# Side-chain changes in a nanobody against a UPF0033 protein

A lone tryptophan sits among the aliphatic and charged side chains of a mostly helical site on the target, a UPF0033 domain-containing protein from Actinomycetes. The binder is a 124-residue nanobody (VHH).

Target sequence: MSPPIGPVEDSDDPAPDLDARGLKCPLPVIRLARLARDLPAGTTLHVLADDPAAESDIPAWTRMRGHTVTLERRGGHTAYAVVLG

Starting nanobody: QVQLVESGGGLVQAGGSLRLSCAASRYTSKFIVAAWFRRAPGKEREFVAAIFAAIDRTFYADSVKGRFTISRDHAKNTVSLQMNSLRPEDTAVYYCAIVDLSSDDIPGDDDFYWGQGTRVTVSA

Predicted structure:
Amino acid sequence: MSPPIGPVEDSDDPAPDLDARGLKCPLPVIRLARLARDLPAGTTLHVLADDPAAESDIPAWTRMRGHTVTLERRGGHTAYAVVLG
Amino acid sequence: QVQLVESGGGLVQAGGSLRLSCAASRYTSKFIVAAWFRRAPGKEREFVAAIFAAIDRTFYADSVKGRFTISRDHAKNTVSLQMNSLRPEDTAVYYCAIVDLSSDDIPGDDDFYWGQGTRVTVSA
């Protein structure tokens, strides 16, 4: 079977739960915290942000709240997978 | 409900300095993100400076970098904005804005809880 026809996205991000691209810090972490407020432990949130400071702000917030985060840089933005604790 | 009280505004000549302060009625032990915004006549509100207290990280608008310093006073549970080398274009109402990211007490439809503002006028 040949590879699929058509473009293969080199971004492997799922559709984000929060798209914070274009927002300057500290807005991405604030918006993430508001989104997370009403969600149960165990939820995974996918967040996109392009301000490099979010790479410090989001993990600091997750540590404070007992969440976990992984991040991967993409061209022009960073993708975060936040698991609520 | 958070109550924010700004002080320190006034009239100053270009090149002068002012120090703004913001006191929060109940964010004394959980103060996480504090910010200053300003609104000049005929313009939209714009970001000035912020501090993320948990990691002591500060953020500044390009227009104020090197002239303004945001800081936090643990003893008084206040946030301050030291404004040096003031210019007439800094004339605005300055608003304190606070959110505590360590709890669920976050505004449902806004990024911050807001103060009522303090006016800064910089004369040429």
């Amino acid at each position: 079977m040949s590879p699929p026809i058509g473009p293969v996205e080199d971004s492997d991000d799922p559709a984000p739960d929060l798209d914070a691209r274009g927002l300057k810090c500290p807005l991405p972490v604030i918006r993430l915290a508001r989104l997370a407020r009403d969600l149960p432990a165990g939820t995974t949130l996918h967040v996109l942000a392009d301000d490099p400071a979010a790479e410090s702000d989001i993990p600091a917030w997750t540590r404070m709240r007992g969440h976990t985060v992984t991040l991967e840089r993409r061209g022009g933005h960073t993708a975060y997978a936040v698991v609520l604790g | 409900q958070v109550q924010l009280v700004e002080s320190g505004g006034g009239l100053v000549q270009a090149g002068g300095s002012l120090r703004l302060s913001c006191a929060a009625s109940r964010y004394t032990s959980k103060f996480i993100v504090a910010a200053w915004f300003r609104r000049a006549p005929g313009k939209e509100r714009e970001f000035v400076a912020a501090i993320f207290a948990a990691i002591d990280r500060t953020f500044y608008a390009d227009s104020v970098k090197g002239r303004f310093t945001i800081s936090r006073d643990h003893a008084k549970n206040t946030v301050s904005l030291q404004m040096n080398s003031l210019r007439p274009e800094d004339t605005a109402v300055y608003y304190c804005a606070i959110v505590d990211l360590s709890s669920d007490d976050i505004p449902g439809d806004d990024d911050f809880y807001w103060g009522q503002g303090t006016r800064v006028t910089v004369s040429a």

All structures and binding outcomes here are computational estimates, and none has been measured. Each variant is made from, and compared with, the working design, the best one so far. Numbering runs sequentially along each chain rather than by an antibody scheme. Changed residues and CDR loops always belong to the binder.

## I55T

Q: I55 in CDR2 rests on target A60. What's the binding verdict on I55T?

A: Unfavorable: weaker predicted binding. The variant has no reliable placement on the target. Threonine may be too small and polar to cover the alanine well.

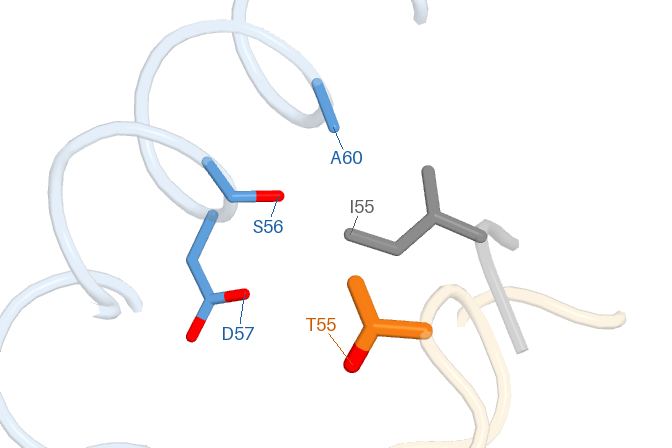
I55T beside target S56, D57 and A60, with the old side chain gray, the new one orange and target residues blue. Only one of the repeated predictions is pictured each time, with dashes for its possible hydrogen bonds; the text follows the consensus of the predictions, so the two can differ.

## S102P and D110R

Q: In CDR3, S102 touches target M64, and D110 has a backbone hydrogen bond with target R34. Do S102P and D110R make the association less stable?

A: Yes, it is predicted to be far less stable, and its geometry is uncertain. Proline may distort the loop, or the new arginine may repel R34.

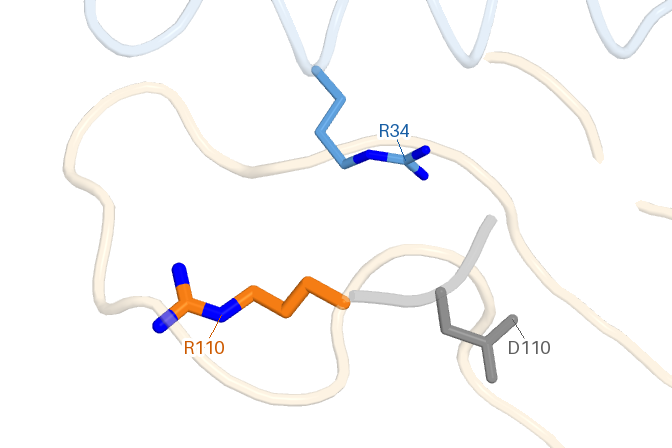
D110R near target R34, with the variant laid onto the earlier design's pose.

## R57H

Q: R57 in CDR2 touches target A53 and forms a salt bridge with target D57. Is R57H affinity-enhancing, affinity-reducing or affinity-neutral?

A: Strongly affinity-enhancing in the prediction, and it enters the working design. Histidine keeps the A53 contact and hydrogen-bonds to D57, while binder D111 stops packing against target R31. A compact polar ring may fit here better than a long charged chain.

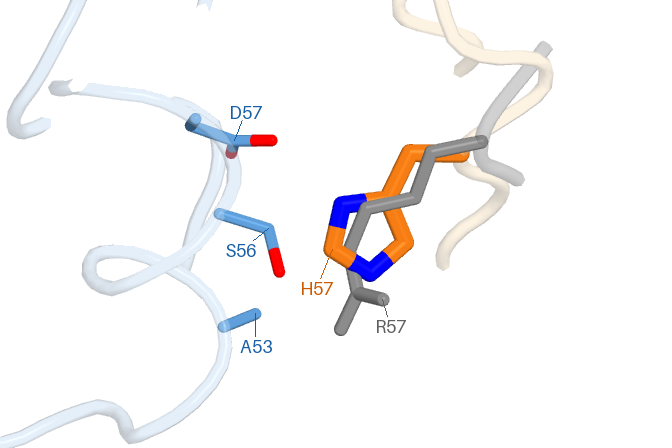
R57H with target A53, S56 and D57.

## F52K and F59H

Q: In CDR2, F52 lies against target D57 and A60, and F59 covers target C25, P26 and A53. What's the verdict on F52K with F59H?

A: Unfavorable: much weaker computed binding. K52 reaches C25 and forms a salt bridge with D57, but H59 only grazes C25, and binder I55 and H57 lose their contacts. One ion pair apparently cannot replace the lost CDR2 packing.

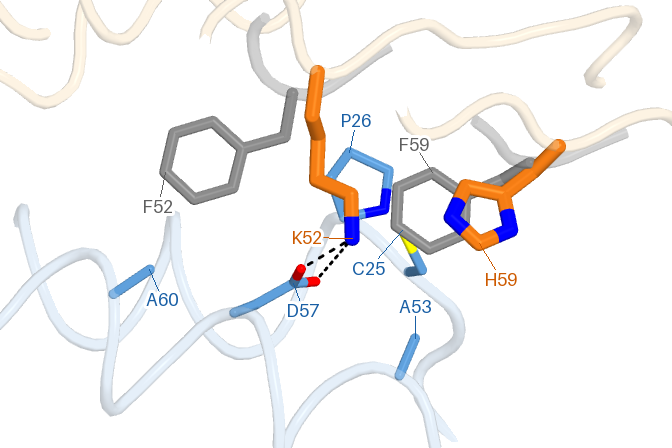
F59H and F52K among target C25, P26, A53, D57 and A60.

## T28L and S102D

Q: T28 in CDR1 has no lasting contact with the target, while S102 in CDR3 touches target M64. Do T28L and S102D make the association less stable?

A: No, the modelled association becomes more stable, and both changes are carried forward. D102 keeps the M64 contact and adds a salt bridge to target R65, though binder D104 comes off target R37. L28 finds no steady partner, so the bridge is the likelier cause, but neither change is tested alone.

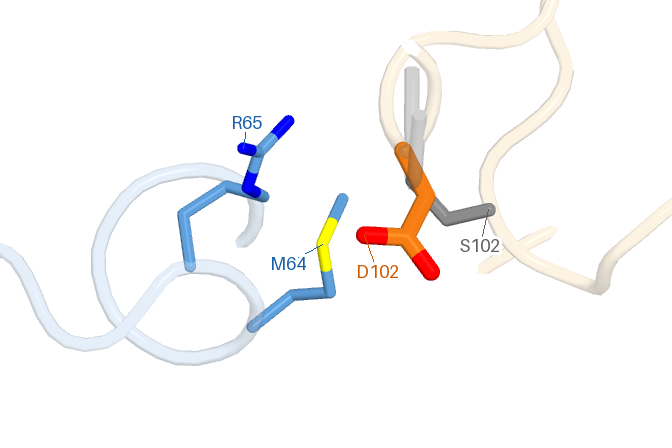
S102D with target M64 and R65.

## H57R and V99D

Q: H57 in CDR2 meets target A53 and D57, and V99 in CDR3 sits on target I30. How would you categorise H57R with V99D?

A: Sharply affinity-reducing by computation, with no dependable structure. Besides undoing the helpful histidine, the pair probably forces a charge against hydrophobic I30.

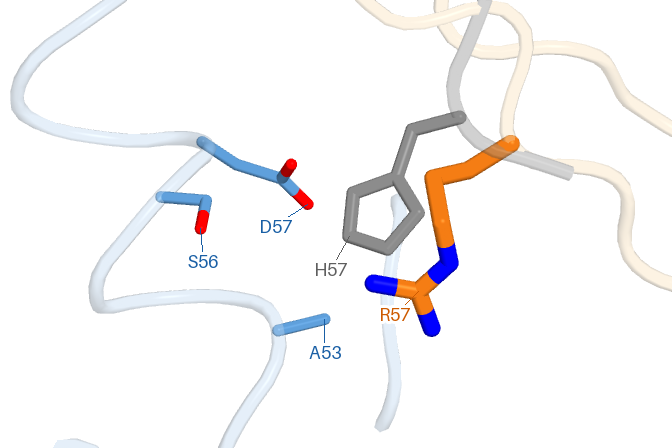
H57R near target A53, S56 and D57.

## F52K and L101Y

Q: F52 leans on target D57. L101 in CDR3 nestles among target V29, I30, A33 and the tryptophan, W61, with a backbone hydrogen bond to target R65. What's the verdict on F52K with L101Y?

A: Unfavorable: far weaker predicted binding. No convincing arrangement emerges. Tyrosine may crowd the leucine's hydrophobic niche, while lysine removes an aromatic face from CDR2.

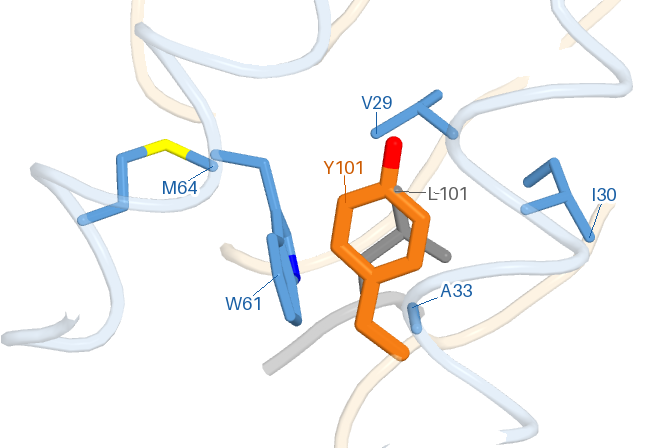
L101Y among target V29, I30, A33, W61 and M64.

## I55R

Q: Binder I55 now touches target S56 as well as A60. Does I55R destabilise the association?

A: Yes, greatly, according to the model, which cannot place the nanobody with confidence. As with threonine, the likely cost is the loss of a snug nonpolar contact with the helix.

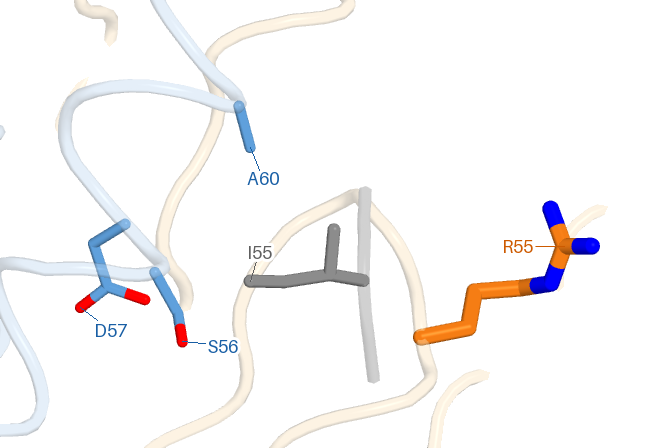
I55R near target S56, D57 and A60, with the variant overlaid on the earlier design's pose.

## F59K and D102P

Q: F59 covers target C25, P26 and A53, while D102 touches target M64 and pairs with R65. Do F59K and D102P enhance affinity, reduce it or leave it alone?

A: They reduce predicted affinity steeply, and the new contacts are uncertain. Losing the aromatic ring, losing the salt bridge and constraining the CDR3 backbone could each contribute.

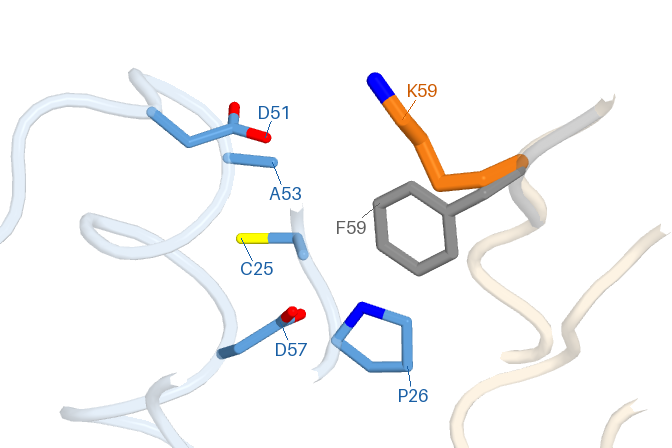
F59K near target C25, P26, D51, A53 and D57, with the variant set onto the earlier design's pose.

## F52L

Q: The ring of binder F52 lies against target D57. What's the binding verdict on F52L?

A: Unfavorable: much weaker computed binding, without a trustworthy structure. Leucine is also hydrophobic, so this single change suggests that the ring's size or flat shape matters.

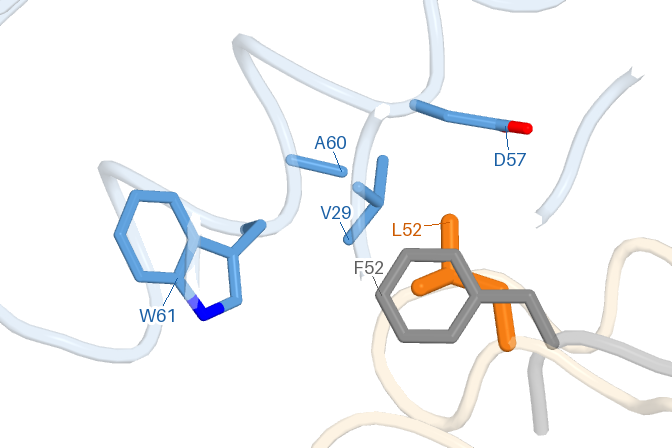
F52L with target V29, D57, A60 and W61.

## F59I and D111P

Q: F59 sits over target C25, P26 and A53. D111 in CDR3 touches target L27 and R31 and forms salt bridges with R31 and R34. Do F59I and D111P make the association less stable?

A: Yes, far less stable in the prediction, which settles on no clear binding mode. Proline cannot pair with the arginines, and isoleucine may cover P26 less well than a ring.

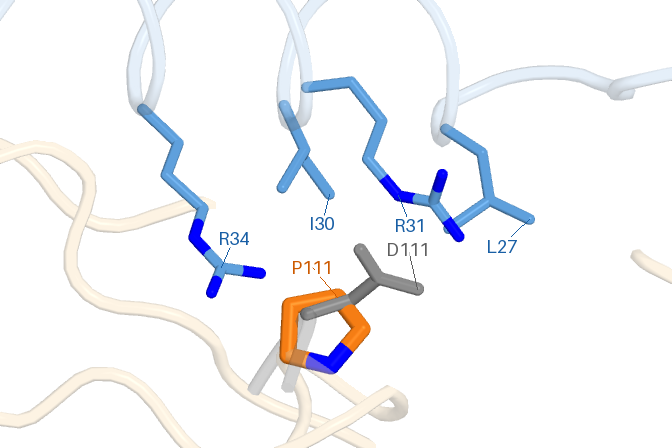
D111P among target L27, I30, R31 and R34.

## I55L and D102G

Q: I55 contacts target S56 and A60, and D102 engages target M64 and R65. Which affinity category fits I55L with D102G?

A: Strongly affinity-reducing, as modelled. L55 keeps both partners, whereas G102 only brushes M64 and R65. That points toward the lost salt bridge or a looser loop, although leucine's shape may also count.

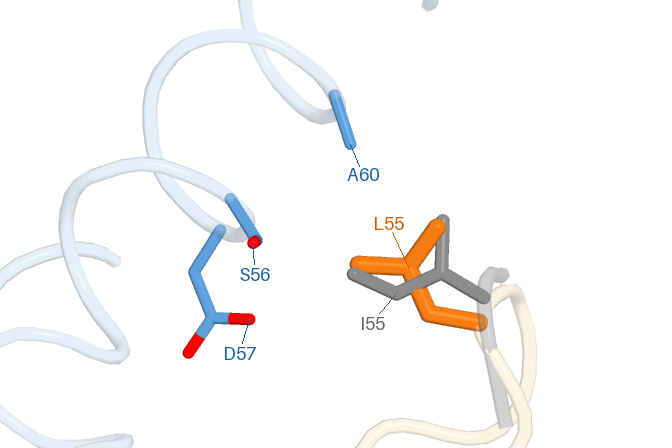
I55L beside target S56, D57 and A60.

## H57R

Q: Binder H57 touches target A53 and hydrogen-bonds to target D57. What's the verdict on H57R alone?

A: Unfavorable: weaker predicted binding. Arginine keeps A53, hydrogen-bonds to target S56 and forms a salt bridge with D57, so the contacts do not explain the result. Ordering and desolvating the long side chain may cost more than those bonds return.

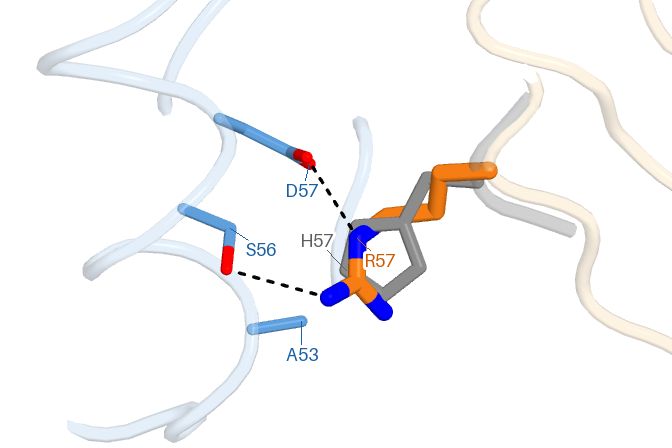
H57R with target A53, S56 and D57.

## F59Y and I106D

Q: F59 covers target C25, P26 and A53. I106 in CDR3 lies on target A33 and R34, with a backbone hydrogen bond to R37. Do F59Y and I106D destabilise the association?

A: Yes, its computed stability falls. Y59 keeps the ring's contacts and hydrogen-bonds to target D57, while D106 leaves A33 and forms salt bridges with R34 and R37. Binder H57 loses A53, and the backbone bond with R34 passes from binder D110 to G108. Lost nonpolar packing at 106 may outweigh the new ion pairs.

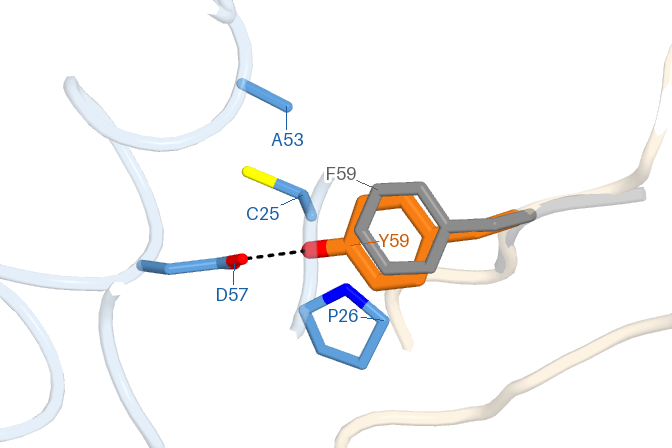
F59Y with target C25, P26, A53 and D57.

## F31G and F59Y

Q: F31 in CDR1 touches target M64, and F59 rests on target C25, P26 and A53. How would you categorise F31G with F59Y?

A: Affinity-enhancing in the prediction, and both join the working design. Y59 gives up A53 but hydrogen-bonds to target D57. G31 scarcely reaches M64, which binder F52 now contacts. Binder H57 loses its contacts, and L101 its backbone bond to target R65. The gain could come from the hydroxyl, the repacking around M64 or both.

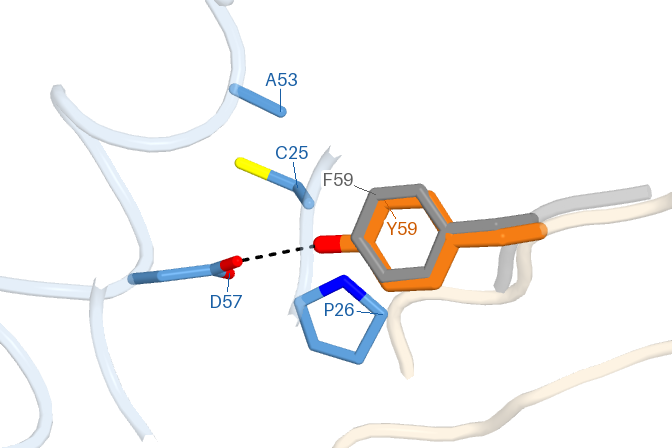
F59Y beside target C25, P26, A53 and D57.

## A54Y

Q: A54 in CDR2 only skims target M64. What's the binding verdict on A54Y?

A: Indifferent: no real change in predicted binding, so alanine stays. Tyrosine settles against target A60 and M64, but the added contact brings no evident benefit.

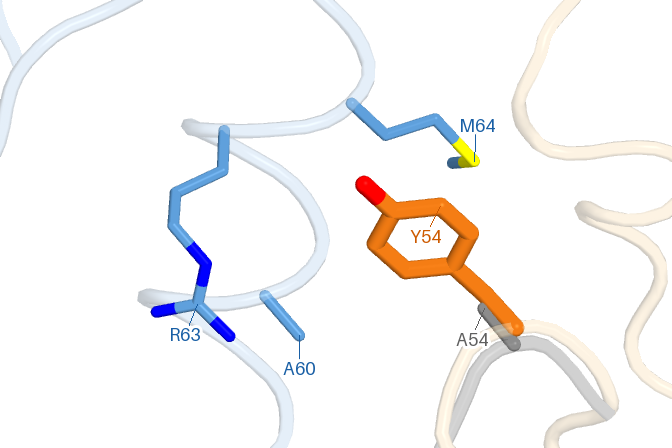
A54Y with target A60, R63 and M64.

## F52N and I106E

Q: F52 contacts target D57 and M64, and I106 engages target A33, R34 and R37. Do F52N and I106E make the association less stable?

A: Yes, much less stable as modelled. N52 hardly meets D57, and E106 just grazes R37. Binder Y59 gains packing against D57 and L101 regains its bond to target R65, but these apparently cannot offset losing two hydrophobic side chains.

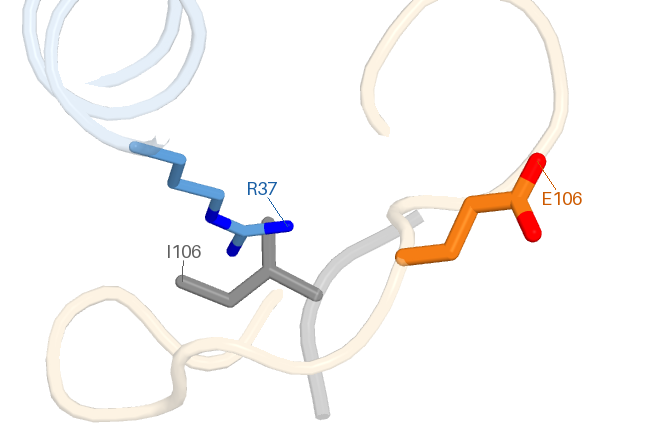
I106E near target R37, with the old binder laid onto the new pose.

## L101R and D102E

Q: L101 sits among target V29, I30 and W61, with a backbone hydrogen bond to W61, and D102 meets target M64 and R65. Which category fits L101R with D102E?

A: Severely affinity-reducing by computation, with no reliable geometry. Arginine probably suits neither the hydrophobic niche nor the target arginines nearby. The effect of the longer acid cannot be separated out.

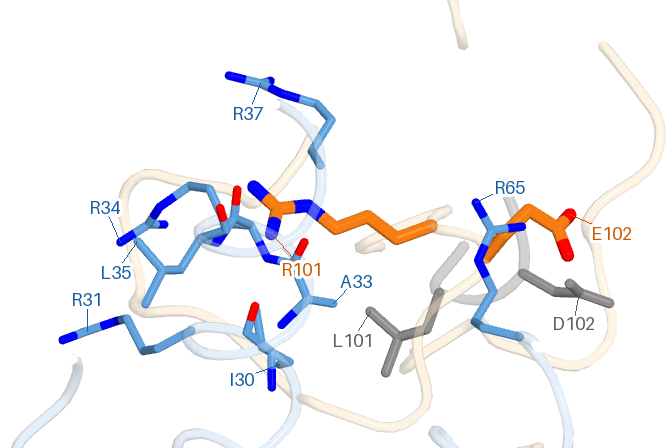
L101R and D102E near target I30, R31, A33, R34, L35, R37 and R65, with the variant overlaid on the earlier design's pose.

## Y59F and P107Q

Q: Y59 covers target C25 and P26 and hydrogen-bonds to D57, while P107 in CDR3 lightly brushes target R34 and R37. What's the verdict on Y59F with P107Q?

A: Unfavorable: weaker predicted binding. F59 regains target A53 but loses the hydrogen bond, and Q107 has no steady partner. Binder H57 recovers its contacts and L101 reaches target A33, while F52 leaves target M64. This fits a useful tyrosine hydroxyl, though losing proline's rigidity may also matter.

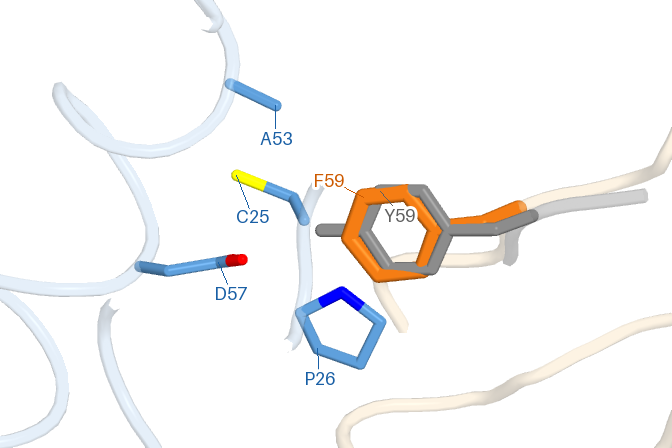
Y59F with target C25, P26, A53 and D57.

## The resulting design

The best design overall carries T28L, F31G, R57H, F59Y and S102D. It ranks far above the start in predicted binding, and its interface is modelled with confidence.

Final nanobody: QVQLVESGGGLVQAGGSLRLSCAASRYLSKGIVAAWFRRAPGKEREFVAAIFAAIDHTYYADSVKGRFTISRDHAKNTVSLQMNSLRPEDTAVYYCAIVDLDSDDIPGDDDFYWGQGTRVTVSA

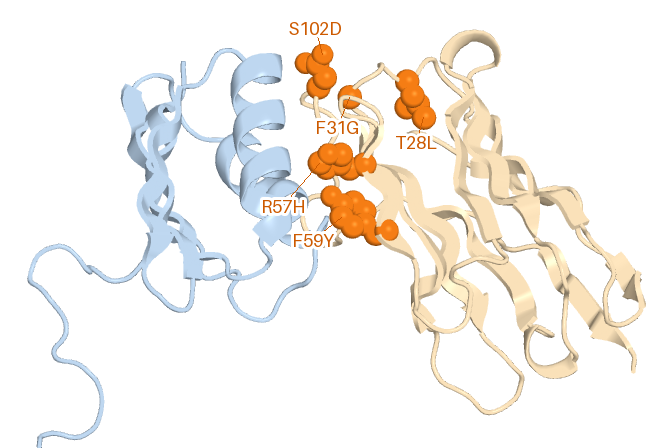
The whole final complex, with the target pale blue, the binder pale orange and side chains that differ from the start as orange spheres.

## What this target wants from a binder

In CDR2, the predictions favor phenylalanine at 52 against target D57 and M64, and isoleucine at 55 against target S56 and A60. Position 59 appears to need a large aromatic ring over target C25 and P26, with tyrosine doing best when paired with glycine at binder position 31. Histidine is preferred to arginine at 57.

In CDR3, they favor hydrophobic side chains flanked by acids. Binder V99 and L101 cover the patch formed by target V29, I30 and W61, and I106 lies on target A33 and R34. Binder D102 and D104 pair with target R65, and D111 with target R31 and R34. These preferences are less certain, since they rest on modelled contacts and paired changes.

The predictions argue against charged replacements for the hydrophobic residues at 52, 55, 59, 99, 101 and 106, and against proline or glycine at 102 and proline at 111. A new salt bridge accompanies a gain where that residue keeps its packing, but variants that trade a hydrophobic side chain for one rank lower.